A single tyrosine stands among the lysines and arginines of a largely helical site on DarP, the dual-action ribosomal maturation protein from Psychromonas. This surface was the target for a 77-residue minibinder. All structures and outcomes here were computed, so each verdict reflects a predicted interface and no measured affinity.

Target sequence: MNKKVVEVVEDEISKSQIKRDAEALKLVGRELVALNKKQLAQIPASESLFHAISVAHKISGKHEALRRQIQYIGKVLRTEDIDVIQTALDKLNNKHQQLTHATQNLELLRDQLIELGDNKVEQLLVEYPQLDRQKLRQLVRQANKEKKLEKPAKAAKDLFTYLKPICL

Starting binder: DDEEEEEEFEAANRFFHFIFKMMRQGKISKEQAKEKFKKFKKNFEGNPFAYELFKVIFELIMAEFAEEEEEEEEEEE

Predicted complex (target, then binder):
Amino acid sequence: MNKKVVEVVEDEISKSQIKRDAEALKLVGRELVALNKKQLAQIPASESLFHAISVAHKISGKHEALRRQIQYIGKVLRTEDIDVIQTALDKLNNKHQQLTHATQNLELLRDQLIELGDNKVEQLLVEYPQLDRQKLRQLVRQANKEKKLEKPAKAAKDLFTYLKPICL
Amino acid sequence: DDEEEEEEFEAANRFFHFIFKMMRQGKISKEQAKEKFKKFKKNFEGNPFAYELFKVIFELIMAEFAEEEEEEEEEEE
């Protein structure tokens, strides 16, 4: 009992990590393979894991080979610090979602400017006085005109690009 | 699906990790690595699937080796 209690405590520490269930590790492996090189650089893992993922990227169009490589990645994950890897994956997903939300909010602002015109422009200038009133009004009016004429939304795109470095 | 093919994938990946590590540490030359590649690849010539895998892995290690040599020279400076 006492010796098993010590082993149970060590198992509980291991349980703070993702279980070494082969299916769960394959899911983590699939998630890692879906990352691009920039995202992977943020994952604290062994060189052997990164090499295995790079192979998976090269064979991604070969479904049977990819499936087997992901199985191998799952085996490699058994010797990795899975809790640290999962934490890094969670941060990447949260950061991506935060950037997506911020981008969506900026798109909403752009659309409000185009729809509401000068009233919204003046509200925005109170919050961001470094914006150029004349340029902002010009872009908004042009974008509204393009929208009404069902033309390509060039001014709306330019407005978003103008707002992005200041309001994002 | 087969355990034997899984073992072949495992062996190929371990071989590449080993060769990359040895080259990075300067323990084998580029020519020695290529010779080990030829020898190891022969073990799988009867399997078109494993052969395709080895072609991909060869490309990856040669690319990493070329880039790593450039980085090592810059670090010495």
């Amino acid at each position: 009992m006492n010796k098993k209690v010590v082993e149970v405590v060590e198992d509980e520490i291991s349980k703070s990590q993702i279980k070494r269930d082969a299916e769960a590790l394959k899911l983590v492996g699939r998630e890692l393979v879906a990352l691009n090189k920039k995202q992977l650089a943020q994952i604290p893992a062994s060189e052997s894991l990164f090499h295995a993922i790079s192979v998976a990227h090269k064979i991604s169009g070969k479904h049977e080979a990819l499936r087997r490589q992901i199985q191998y990645i799952g085996k490699v994950l058994r010797t990795e610090d899975i809790d640290v890897i999962q934490t890094a994956l969670d941060k990447l997903n949260n950061k991506h979602q935060q950037l997506t939300h911020a981008t969506q909010n900026l798109e909403l602002l752009r659309d409000q400017l185009i729809e509401l015109g000068d009233n919204k422009v003046e509200q925005l200038l109170v919050e961001y006085p470094q914006l150029d009133r004349q340029k902002l009004r010009q872009l908004v009016r042009q974008a509204n005109k393009e929208k009404k004429l069902e033309k390509p939304a060039k001014a709306a795109k330019d407005l978003f690009t103008y707002l992005k470095p200041i309001c994002l | 699906d087969d355990e034997e093919e899984e073992e072949e994938f495992e062996a190929a990946n371990r071989f590449f990790h080993f060769i990359f590590k040895m080259m990075r540490q300067g323990k084998i030359s580029k020519e020695q690595a290529k010779e080990k590649f030829k020898k190891f690849k022969k073990n799988f010539e009867g399997n078109p699937f494993a052969y395709e895998l080895f072609k991909v892995i060869f490309e990856l290690i040669m690319a990493e080796f070329a880039e790593e040599e450039e980085e090592e020279e810059e670090e010495e400076e």

Each variant was made from, and compared with, the best design so far, termed the reference. Substitutions always refer to the binder.

## Variant 1: V56A and E72A

The calculation strongly favored V56A with E72A, and this variant became the reference. The starting binder had no reliable placement on DarP; now its Ala56, in helix 3, lay against target Lys58, while its Ala72 made no lasting contact. A smaller residue at 56 may have let the helix approach, although neither substitution was tested alone.

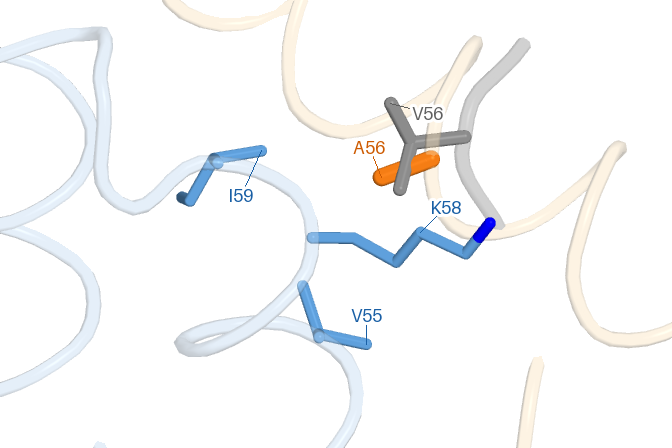
V56A beside target Val55, Lys58 and Ile59, with the old side chain gray, the new one orange and target residues blue. In every panel, a dashed line is a polar contact in that particular model; the text follows the consensus of the predictions, so the two can differ.

## Variant 2: I57V and L60F

I57V with L60F was predicted to be severely damaging. In the reference's helix 3, Ile57 grazed target Val55, and Leu60 rested on target Val55 and Lys58. The variant could not be placed confidently, perhaps because a rigid ring fitted poorly where leucine had sat.

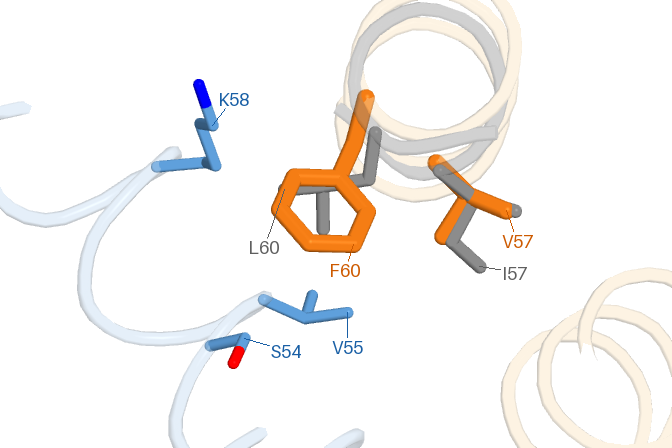
I57V and L60F near target Ser54, Val55 and Lys58.

## Variant 3: H17R and E52R

Combining H17R and E52R was heavily disfavored, leaving no credible complex. Binder His17, in helix 1, had touched target Glu47 and hydrogen-bonded to target His51, while binder Glu52 had met target Lys62. Loss of that bond, or positive charge beside the lysine, could have been responsible.

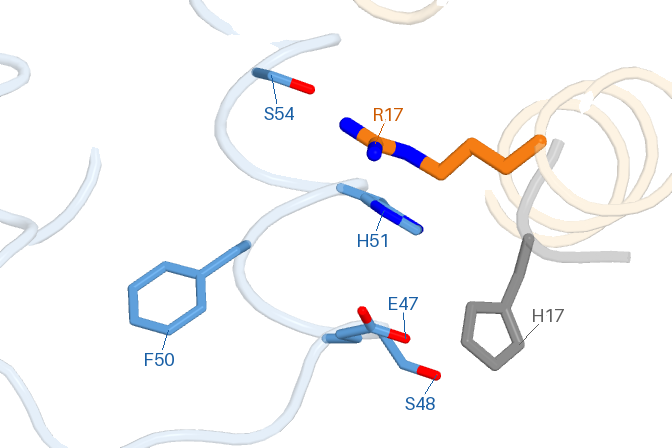
H17R, overlaid on the earlier pose, near target Glu47, His51 and Ser54.

## Variant 4: E10I and E59D

E10I and E59D together were disfavored by the calculation. Binder Glu10 and Glu59 had formed salt bridges with target Lys75 and Lys58, respectively. Both replacements still touched those lysines, but neither the uncharged isoleucine nor the shorter aspartate kept its bridge, suggesting that contact alone could not replace charge pairing.

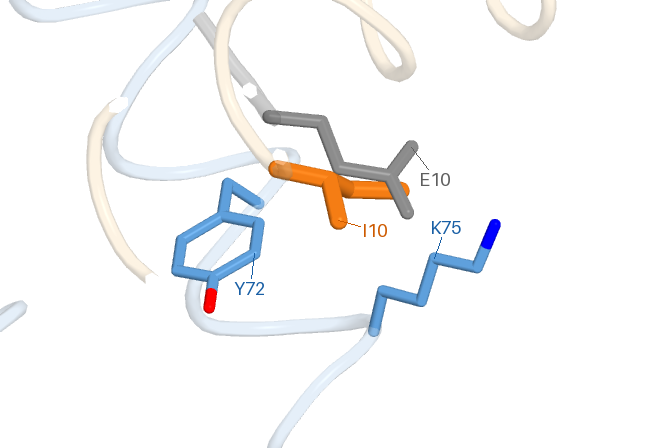
E10I beside target Tyr72 and Lys75.

## Variant 5: F9Y and E52A

The pairing of F9Y with E52A was predicted to be damaging. In helix 1, binder Phe9 had contacted target Ala65, Arg68 and Gln69, whereas the more polar tyrosine retained only Arg68. Binder Ala52 merely brushed target Ile59 and Lys62, so packing thinned at both positions.

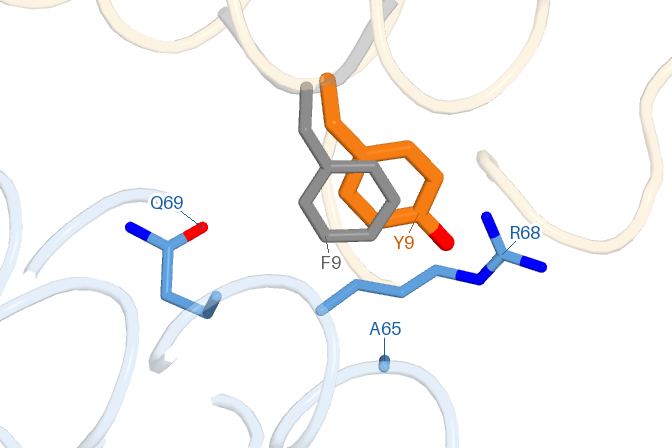
F9Y with target Ala65, Arg68 and Gln69.

## Variant 6: E10Q and F49I

The calculation strongly disfavored E10Q with F49I and found no dependable arrangement. Glutamine removed the charge that had paired with target Lys75, and isoleucine replaced a helix 3 ring that had lain against target Glu64 and Arg68. Either loss may have mattered.

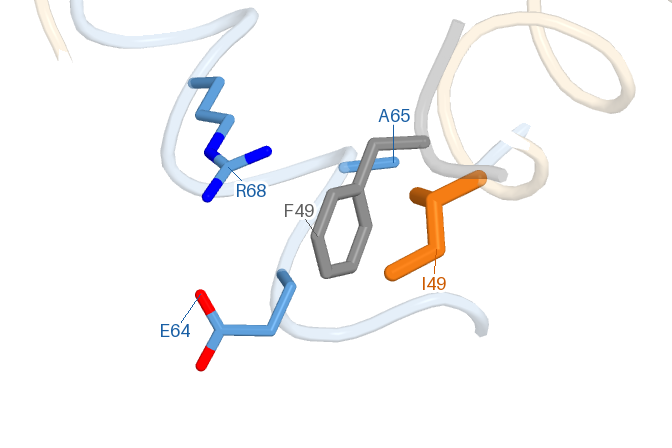
F49I, overlaid on the earlier pose, near target Glu64, Ala65 and Arg68.

## Variant 7: F16Y

F16Y was predicted to be tolerated, but was not carried forward. Both rings at this helix 1 position rested on target His51 and Val55, suggesting room for the hydroxyl. Contacts gained elsewhere, including a salt bridge from binder Arg24 to target Glu47, brought no overall advantage.

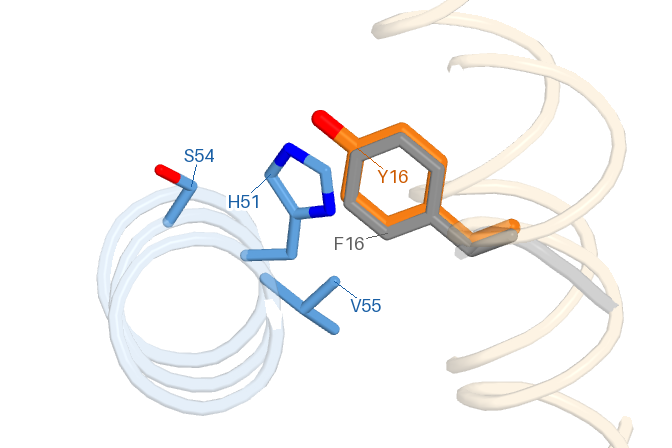
F16Y beside target His51, Ser54 and Val55.

## Variant 8: E5V

E5V was neutral in the calculation, and the reference stood. Valine in helix 1 touched target Arg68 where glutamate had formed a salt bridge. Binder Asp2 took up a bridge to that arginine, possibly compensating.

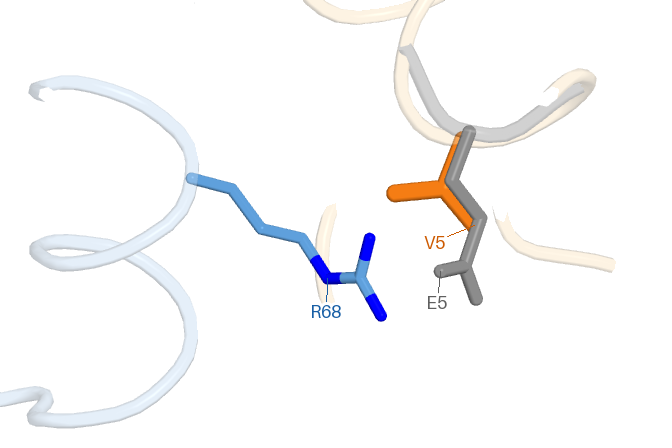
E5V beside target Arg68.

## Variant 9: E6Y

E6Y was predicted to be damaging. Binder Glu6, in helix 1, had scarcely reached target Lys75, whereas tyrosine lay against target Gln71 and hydrogen-bonded to it. These added contacts did not explain the outcome.

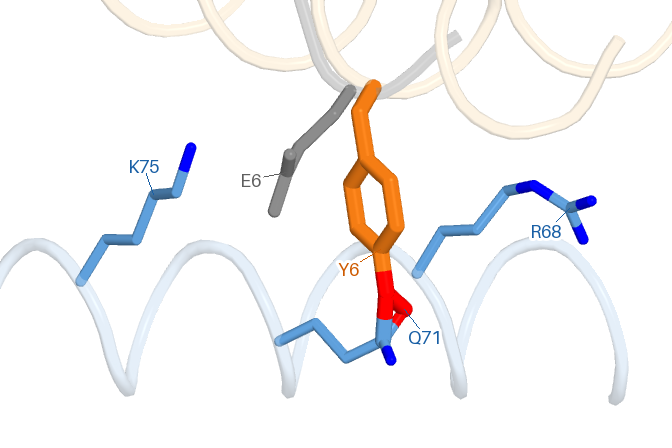
E6Y near target Arg68, Gln71 and Lys75.

## Variant 10: F49L and L60D

F49L with L60D was strongly disfavored, and the binder's placement became uncertain. The ring against target Glu64 and Arg68 was again removed, and a carboxylate replaced the leucine on target Val55 and Lys58. Burying charge beside valine would plausibly be costly, even with a lysine nearby.

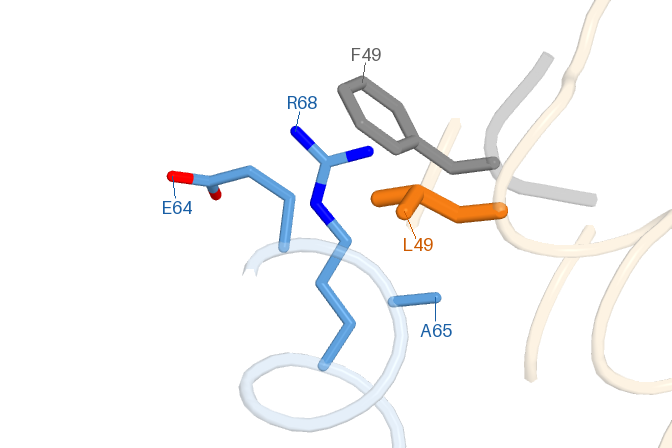
F49L, overlaid on the earlier pose, with target Glu64, Ala65 and Arg68.

## Variant 11: E5M and E6I

Together, E5M and E6I were predicted to be tolerated, leaving the reference unchanged. Binder Met5 touched target Arg68 without the former salt bridge, while binder Ile6 reached target Gln71. A loss and a gain may have cancelled.

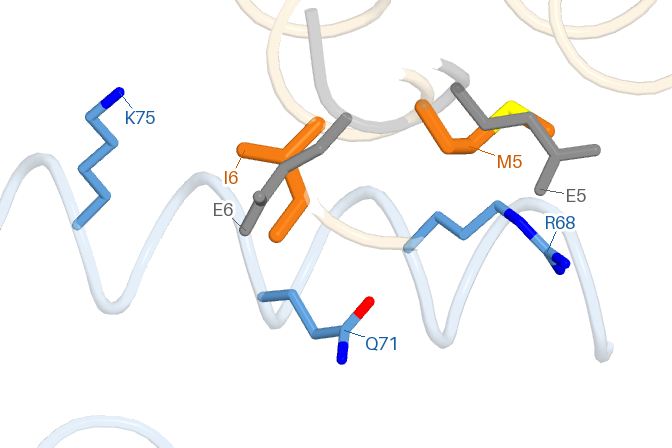
E5M and E6I near target Arg68, Gln71 and Lys75.

## Variant 12: E5D and E52V

The calculation disfavored E5D with E52V. Binder Asp5 preserved the salt bridge to target Arg68, and binder Val52 contacted target Ile59 and Lys62. No lost contact accounted for the result, though removing an acid near that lysine may have contributed.

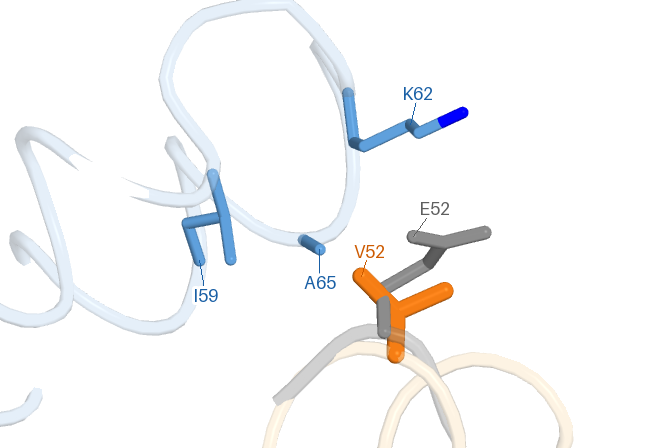
E52V with target Ile59, Lys62 and Ala65.

## Variant 13: N13D

N13D was predicted to be highly damaging, with no convincing complex remaining. Binder Asn13, in helix 1, had hydrogen-bonded to target Gln69 and leaned on target Tyr72. Aspartate has nearly the same shape, which pointed to the added charge or the lost hydrogen-bond donor.

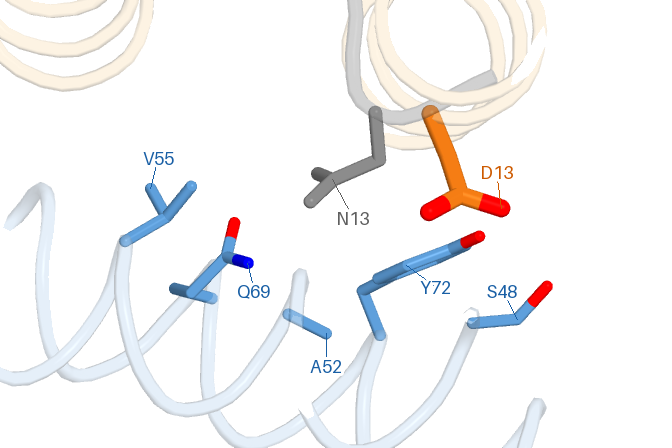
N13D, overlaid on the earlier pose, near target Val55, Gln69 and Tyr72.

## Variant 14: N13E

N13E was also strongly disfavored and gave no reliable placement. A longer acid thus failed as well, supporting the inference that the space by target Gln69 and Tyr72 suited a neutral amide.

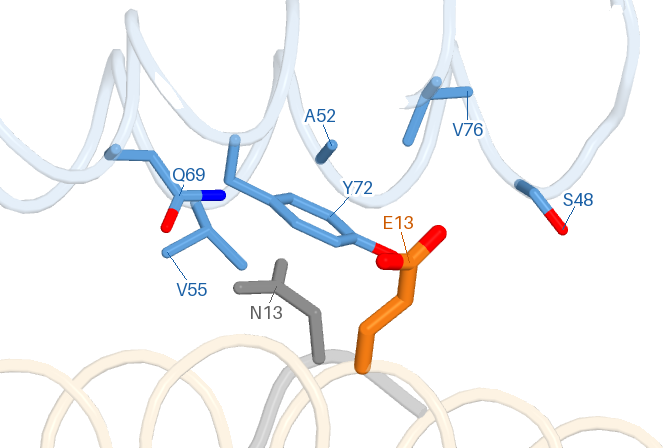
N13E, overlaid on the earlier pose, near target Gln69, Tyr72 and Val76.

## Variant 15: F9V and L53V

F9V with L53V was predicted to be advantageous, and both entered the reference. Binder Val9 kept target Arg68 and exchanged Ala65 and Gln69 for Tyr72, while binder Val53, in helix 3, lightly touched target Val55, Ile59, Ala65 and Gln69. Binder Phe49 gained target Ala65, and binder Leu60 lost target Lys58. The smaller side chains may jointly have let the helices settle differently.

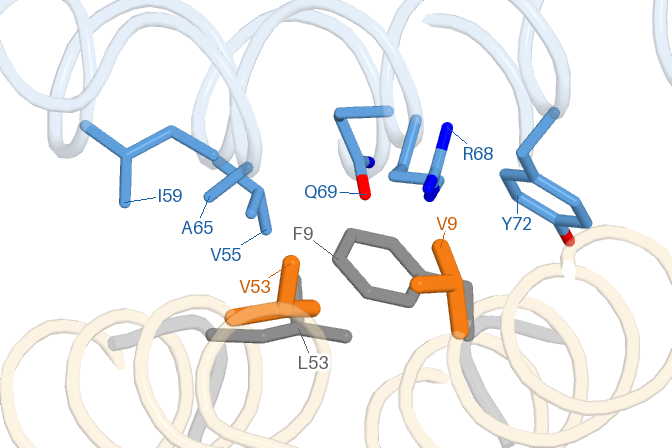
F9V and L53V among target Val55, Ile59, Ala65, Arg68, Gln69 and Tyr72.

## Variant 16: E6F and F20L

E6F with F20L made little difference to the prediction and was not retained. In the new reference, binder Glu6 formed a salt bridge with target Lys75; phenylalanine traded this for packing against target Gln71, Tyr72 and Lys75. Further along helix 1, binder Leu20 maintained the contact with target His51.

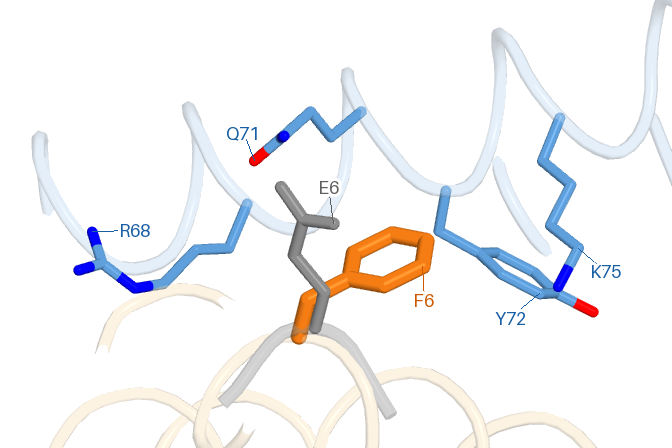
E6F beside target Arg68, Gln71, Tyr72 and Lys75.

## Variant 17: E6I

E6I was favored by the calculation and joined the reference. Isoleucine gave up the bridge to target Lys75 and nestled against target Arg68, Gln71 and Tyr72, where its compact, branched shape probably fitted well. Its neutral showing in variant 11 may have reflected the accompanying E5M or the larger residues then at binder positions 9 and 53.

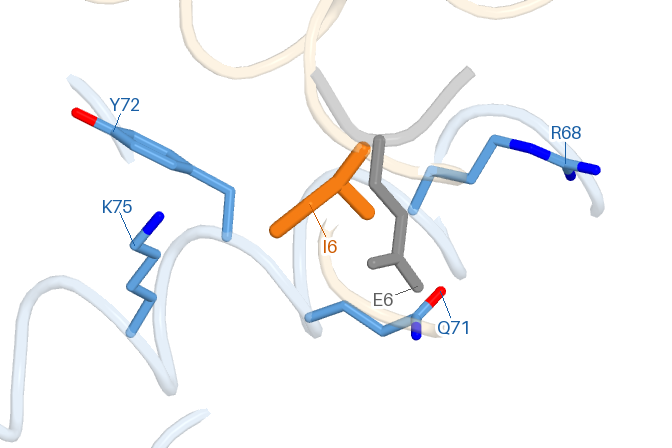
E6I beside target Arg68, Gln71, Tyr72 and Lys75.

## Variant 18: F16H

F16H was predicted to be tolerated, without displacing the reference. The smaller, more polar ring kept target His51 but lost target Val55, suggesting that the latter contact was dispensable here.

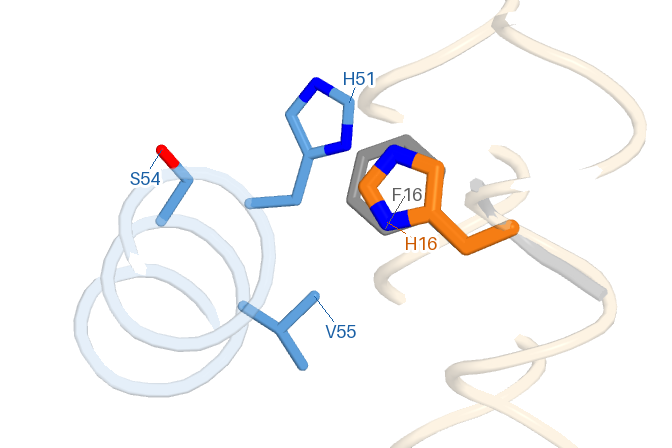
F16H near target His51, Ser54 and Val55.

## The resulting interface

Variant 17 was the best design overall, carrying E6I, F9V, L53V, V56A and E72A. It was strongly favored over the start, and its interface was confidently predicted.

Final binder: DDEEEIEEVEAANRFFHFIFKMMRQGKISKEQAKEKFKKFKKNFEGNPFAYEVFKAIFELIMAEFAEEEEEAEEEEE

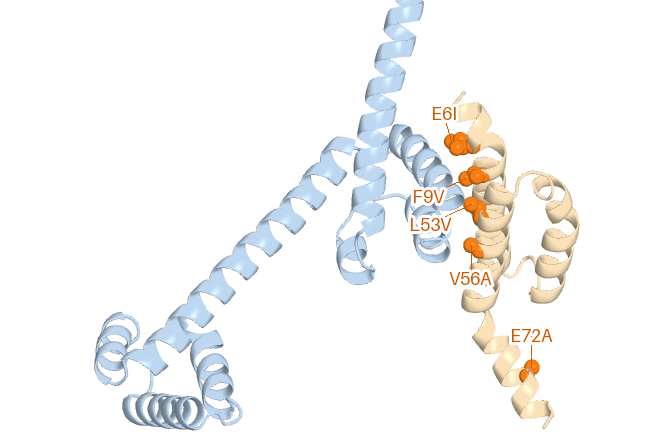
The final complex, with the target pale blue, the binder pale orange and side chains differing from the start as orange spheres.

On binder helix 1, the predictions favored branched hydrophobic residues at 6 and 9, around target Arg68, and a neutral asparagine at 13, against target Gln69 and Tyr72. Several rings served at 16, beside target His51, and position 5 tolerated losing its charge. On helix 3, they favored small residues at 53 and 56, although these, like valine at 9, arrived only in pairs.

Paired substitutions also suggested keeping binder Phe49 and Leu60 for packing, His17 for its hydrogen bond, and glutamates at 10, 52 and 59 opposite target Lys75, Lys62 and Lys58. The clearest choices to avoid, each disfavored by the calculation on its own, were tyrosine at binder position 6 and, above all, an acid at 13.